# Fitting a helical minibinder to MraZ

This site on MraZ, a bacterial transcriptional regulator, poses a problem of mixed chemistry. Aliphatic and aromatic side chains lie among charged groups and exposed backbone, spread over helices, strands and loops. A binder has to cover that surface while leaving polar groups either a partner or access to water.

Target sequence: MSEPLCGTYYPSIDSKGRMSFPTKLRDILGAEFYLCAGHDDSYIAVYSPAAFEEYRSKLYTVKGQKGSAIRRKLLSCADKQIPDKQGRIFITQQLRDHAGITDDVVVIGAENRAEIWNRAKWEEFSENITLEEINEALADLVL

Starting binder sequence: MSEYYRQLESGAQRTEQVIADNRNLLRRLRNAGDAGSPASREMQDLLLELIAQGLRLLAPVEFLMGKAAERDRRAAAAQ

Predicted complex (target, then binder):
Amino acid sequence: MSEPLCGTYYPSIDSKGRMSFPTKLRDILGAEFYLCAGHDDSYIAVYSPAAFEEYRSKLYTVKGQKGSAIRRKLLSCADKQIPDKQGRIFITQQLRDHAGITDDVVVIGAENRAEIWNRAKWEEFSENITLEEINEALADLVL
Amino acid sequence: MSEYYRQLESGAQRTEQVIADNRNLLRRLRNAGDAGSPASREMQDLLLELIAQGLRLLAPVEFLMGKAAERDRRAAAAQ
């Protein structure tokens, strides 16, 4: 059982889409990992190879045209990355377009995956969220 | 520290507790004899997503706490 991915990180990203991936997350994800489109158009999902295979197999259980459309949306841009010695990876233009990334990013550990978000959009959302909205979101997380 | 900061801190603590509770439930499901059943796997997937959403909620709360603390430090230094 792998350790949970958590924490919020503000790594550098250059104009060509190369990004220093957070060391603490790399230590858990392993020597290589997969980037793919997140469920909504807000983030790039990052999985270890084992987590990615599990994620892929679950998508194939969704039947019919809806299942095909979801798989096409989420997997068509999937890209395996092996960080270089400086821990940098390349985020393809397709994935940056999916998540609306033009410059800076935020990386968030999300238990069994990491998530890469457009930093400006994330900060704007964060600055505008109210205490009431936080409490409402929390209520939805309780079983 | 300001009342706003304390309310954010309380929100962070509650978020952390919900994450911990969902992690405990997930651990129990994974250790149960029916962990491989379709019903258990579906619940495990739900819990993983709820934990992920909790972690995503915690990030903006902590961002706001940092900004509030910085604001308080600047105000104190100006006096």

Nothing here is measured in an experiment; structures and binding outcomes alike are computational predictions. The binder has 79 residues and meets MraZ with two helices, so any residue numbered above 79 is the target's. Each mutant is made from, and compared with, the parent sequence, meaning the best design up to that point.

## L64S

Predicted binding with L64S worsens sharply. Leu64, on binder helix 2, rests against the target's Ser126 and Glu127. Serine trades that packing for a hydrogen bond to the Ser126 backbone, which is apparently poor compensation for the lost nonpolar surface. Leucine stays.

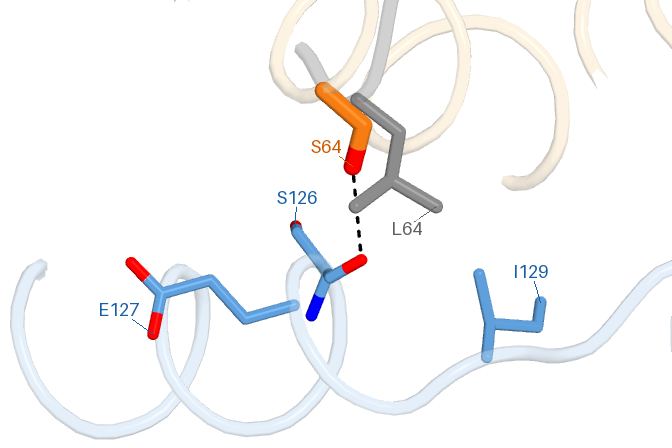
L64S beside target Ser126, Glu127 and Ile129, with the old side chain in gray, the new one in orange and target residues in blue. In every panel, a dashed line is a polar contact in that particular model; the description keeps to bonds found in a majority of the models.

## L8F

With L8F installed, the design is predicted to be an inferior binder. Leu8 on helix 1 touches target Leu131, and phenylalanine does too. However, binder Tyr4 loses Leu131 and binder Leu57 loses Ile134, suggesting that the ring fits at its neighbours' expense. The mutation is dropped.

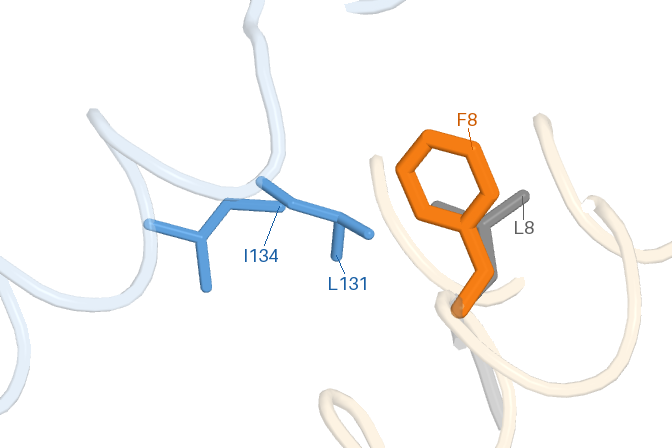
L8F with target Leu131 and Ile134.

## V18W

The model says V18W greatly weakens the interface. Val18 on helix 1 nestles among target Leu138, Leu141 and Val142. The mutant cannot be placed reliably on MraZ, so its contacts are unknown, but an indole is probably too large for this space. Valine stays.

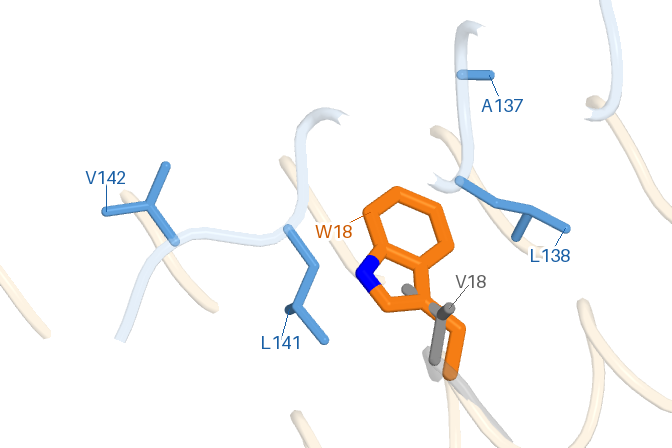
V18W with target Ala137, Leu138, Leu141 and Val142.

## D45Y

Against the target, D45Y is predicted to perform on par with the parent sequence. Asp45 on helix 2 forms a salt bridge with target Lys58. Tyrosine still leans on that lysine, while binder Glu42 takes over the charge pairing, which may explain the even result. The mutation is not carried forward.

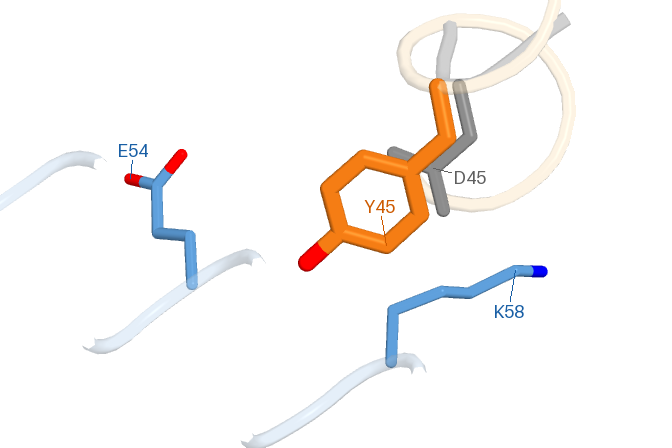
D45Y with target Glu54 and Lys58.

## L25Y/L46M

L25Y/L46M is expected to leave binding about as it is. Binder Leu25 and Leu46, on helices 1 and 2, only graze target Leu143. Tyr25 makes fuller contact there, Met46 remains marginal, and binder Ala59 loses Trp122. The exchange brings no clear benefit, and neither mutation is kept.

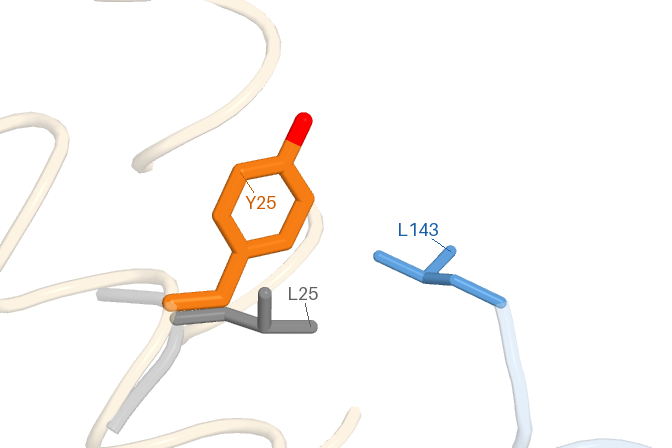
L25Y with target Leu143.

## R30Q

Modelled binding with R30Q holds. Arg30 on helix 1 lies against target Met1, whereas glutamine finds no lasting partner. This contact with the end of the target chain seems to contribute little. The parent sequence is unchanged.

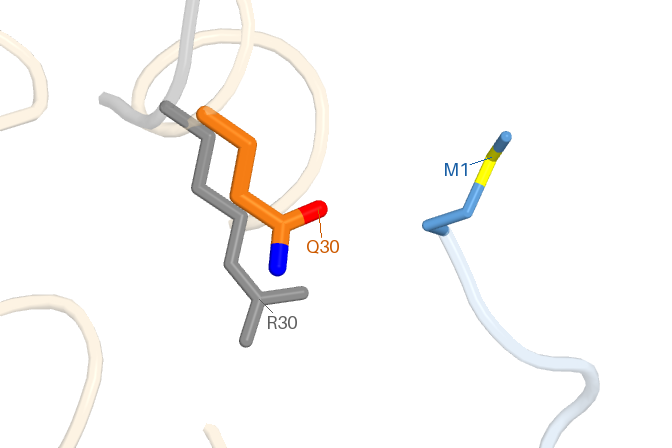
R30Q with target Met1.

## L57E

With L57E installed, the prediction is a far inferior binder. Leu57 on helix 2 sits against target Ile134, Ala137 and Leu138, all nonpolar. The mutant has no trustworthy bound arrangement, plausibly because a carboxylate would have to shed water here without gaining a countercharge. Leucine stays.

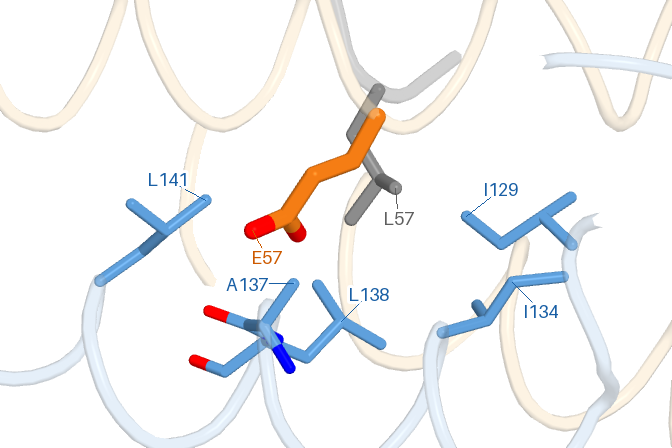
L57E laid onto the parent sequence's pose, with target Ile129, Ile134, Ala137, Leu138 and Leu141.

## L46Y/K67M

According to the model, L46Y/K67M weakens the interface. On helix 2, Tyr46 settles onto target Leu143, which leucine only brushes. Met67, however, gives up lysine's salt bridge to Glu127 and hardly reaches that residue, while binder Phe63 loses Trp122. The missing charge pair is a plausible cause, though neither mutation is tested alone. Both are dropped.

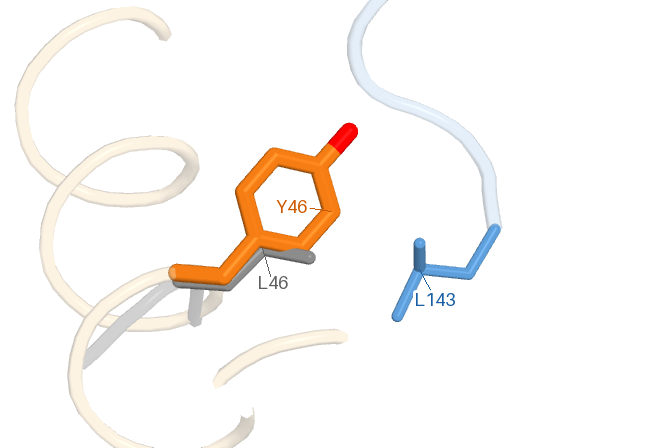
L46Y with target Leu143.

## L64Y

The L64Y mutant is computed to perform worse against MraZ than the parent sequence. Tyrosine replaces leucine's packing on Ser126 and Glu127 with a hydrogen bond to the target's Ile129 backbone. Binder Arg56 and Pro60 gain contacts, while Val18, Arg23 and Leu57 give some up. With both a small and a large hydroxyl-bearing residue falling short, position 64 appears to prefer leucine's aliphatic shape, and it is retained.

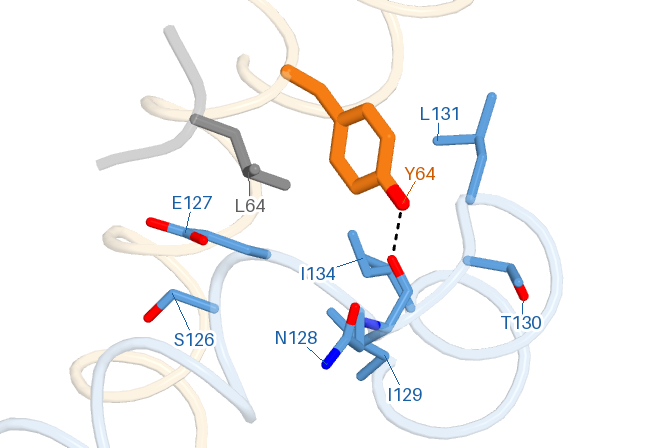
L64Y with the target stretch from Ser126 to Leu131, and Ile134.

## L47Y/I51R

L47Y/I51R is expected to weaken binding severely. On helix 2, Leu47 contacts target Leu143 and Ile51 lies along Glu111. Arginine could in principle pair with that glutamate, but no dependable complex emerges. Crowding or a buried charge may be responsible, and the blame cannot be divided between the mutations. Neither is kept.

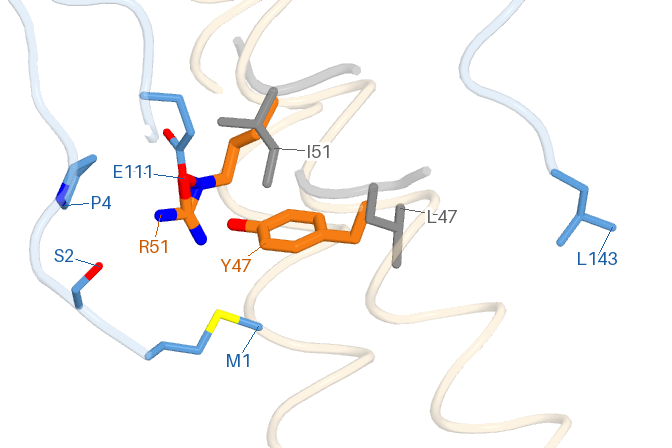
L47Y/I51R with target Met1, Ser2, Pro4, Glu111 and Leu143.

## L50A

Computed binding with L50A worsens. Leu50 on helix 2 spans target Leu141 and Leu143, but alanine reaches only Leu143. Binder Arg23 also loses its packing against Glu111, and binder Asp45 comes near the like-charged target Glu54. A methyl group seems too small to hold the target's nonpolar tail, and leucine stays.

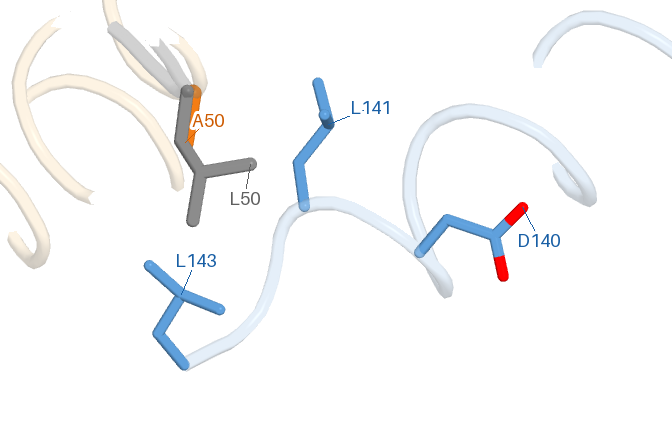
L50A with target Asp140, Leu141 and Leu143.

## L46R

With L46R installed, the design is predicted to be an equivalent binder. Arginine lies against target Leu143, presumably through its methylene groups, where leucine makes only glancing contact. Position 46 looks peripheral enough to accept a charge without profiting from the closer fit. The mutation is not adopted.

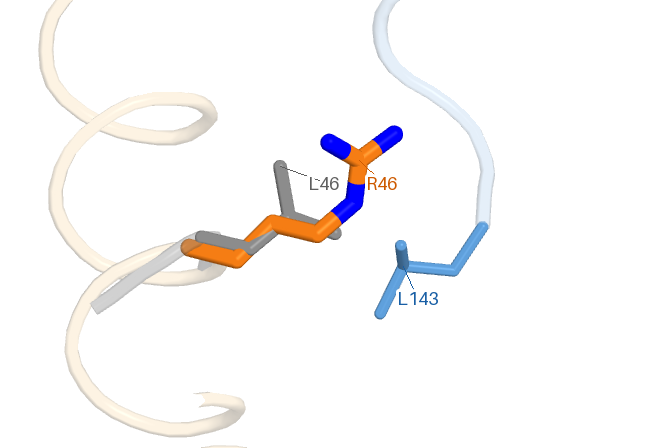
L46R with target Leu143.

## E62R

The model says E62R strengthens the interface. Neither glutamate nor arginine at this helix 2 position touches MraZ consistently, so the contacts do not explain the gain. Reversing the charge might suit the acidic target surface at longer range, or steady the binder itself, but both ideas are conjecture. E62R joins the parent sequence.

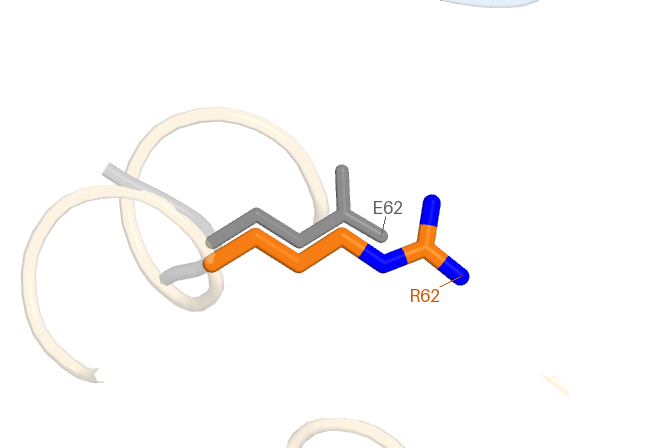
E62R, with no target residue close enough to be drawn.

## Y4R

Y4R is predicted to perform worse against the target than the parent sequence, which now carries Arg62. Tyr4, early in helix 1, covers target Leu131, and arginine makes no stable contact in its place. Binder Thr15 and Arg30 pick up target Leu138 and Met1, respectively, but this apparently cannot replace a ring against leucine. Tyrosine stays.

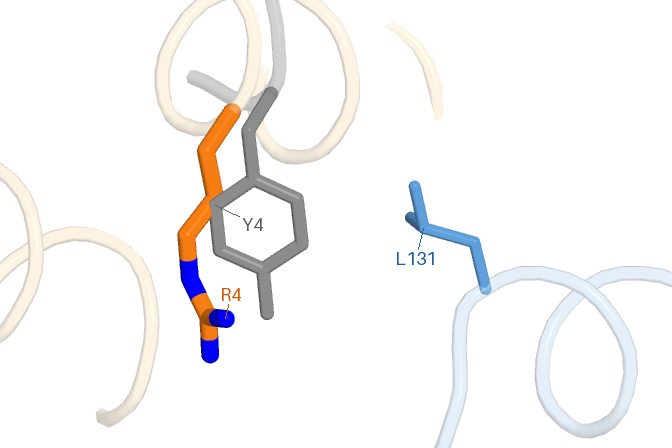
Y4R with target Leu131.

## L50I/Q53T

L50I/Q53T is expected to weaken binding greatly. Both helix 2 positions still touch target Leu141, but Ile50 no longer reaches Leu143. Across on helix 1, Val18 loses Leu138 and Val142, and Asn22 loses its hydrogen bond to the Leu141 backbone. Beta-branched residues a turn apart may reposition the target's tail, though their separate effects are unknown. Both mutations are dropped.

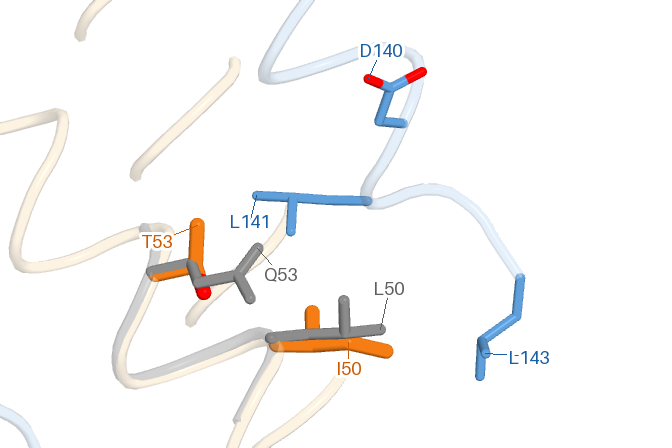
L50I/Q53T with target Asp140, Leu141 and Leu143.

## R14Q/P60R

Predicted binding with R14Q/P60R improves. On helix 1, Gln14 keeps arginine's contact with target Leu138 but loses its hydrogen bond to Asn135. On helix 2, Pro60 touches Trp122 and Ser126. Arg60 keeps both, extends to Phe125 and Ile129, and hydrogen-bonds to the Phe125 backbone. Elsewhere in the binder, Arg56 gains Phe125 and Thr15 gains Leu138, while Leu57 loses Ile134.

Arginine's long stem and polar tip seem well suited to this mixture of nonpolar side chains and accessible backbone, and removing proline may also regularize the helix. Neither mutation is isolated, so the credit belongs to the pair. Both join the parent sequence.

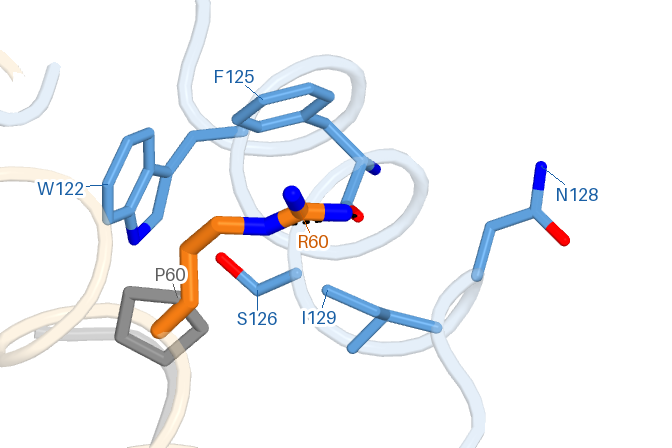
P60R with target Trp122, Phe125, Ser126, Asn128 and Ile129.

## G54W

With G54W installed, the model predicts an inferior binder. Gly54 on helix 2 scarcely meets target Leu141, whereas tryptophan contacts Ala137, Leu138 and Leu141. On helix 1, however, Thr15 loses Leu138, Val18 loses Val142, and Asn22 loses its hydrogen bond to the Leu141 backbone. The indole probably acts as a wedge between that helix and the target's tail. Glycine stays.

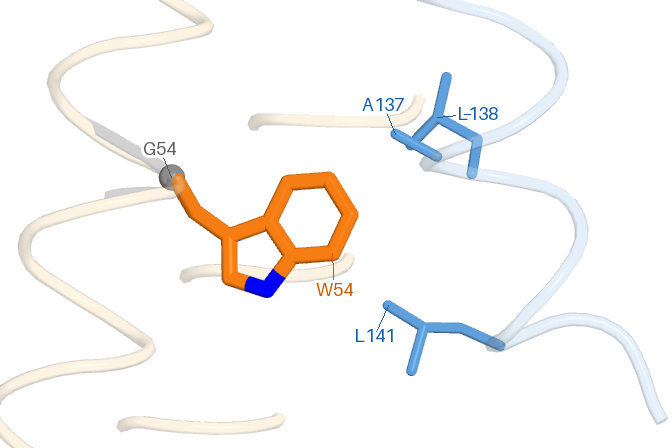
G54W with target Ala137, Leu138 and Leu141.

## What MraZ wants from a binder

The best design in the series is R14Q/P60R/E62R. It is predicted to bind far better than the starting sequence, and its interface is modelled with confidence.

Final binder sequence: MSEYYRQLESGAQQTEQVIADNRNLLRRLRNAGDAGSPASREMQDLLLELIAQGLRLLARVRFLMGKAAERDRRAAAAQ

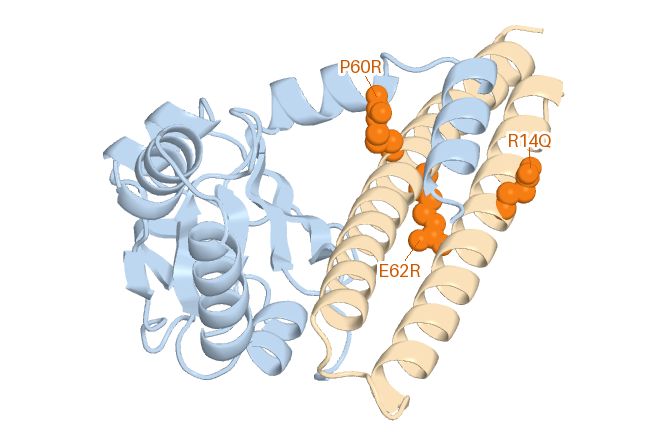
The whole final complex, with MraZ in pale blue, the binder in pale orange and the side chains changed by R14Q/P60R/E62R as orange spheres.

The predictions favor closely fitted nonpolar side chains along the target's C-terminal stretch. Binder Tyr4 and Leu8 cover Leu131, Leu57 meets Ala137 and Leu138, and Val18 and Leu50 hold the tail from Leu141 to Leu143. Glycine at binder position 54 appears to leave room for that tail, and both mutants seen to lose binder Asn22's hydrogen bond to it fare worse.

Around target Trp122 to Ile129, the predictions favor leucine at binder position 64 and arginine at 60, the latter tested only alongside Gln14. Arginine is also preferred to glutamate at 62, despite having no steady partner, and the salt bridge from binder Lys67 to Glu127 is probably worth keeping. Binder positions 25, 30, 45 and 46 appear more forgiving.

The changes to avoid are large rings at binder positions 8, 18 and 54, a carboxylate at 57, arginine for the ring at 4, shortening Leu50, and trading Leu64 for a hydrogen bond, along with the pairs L47Y/I51R and L50I/Q53T. In these models, a larger side chain is a poor bargain when its new contacts loosen the binder's hold on the target's tail.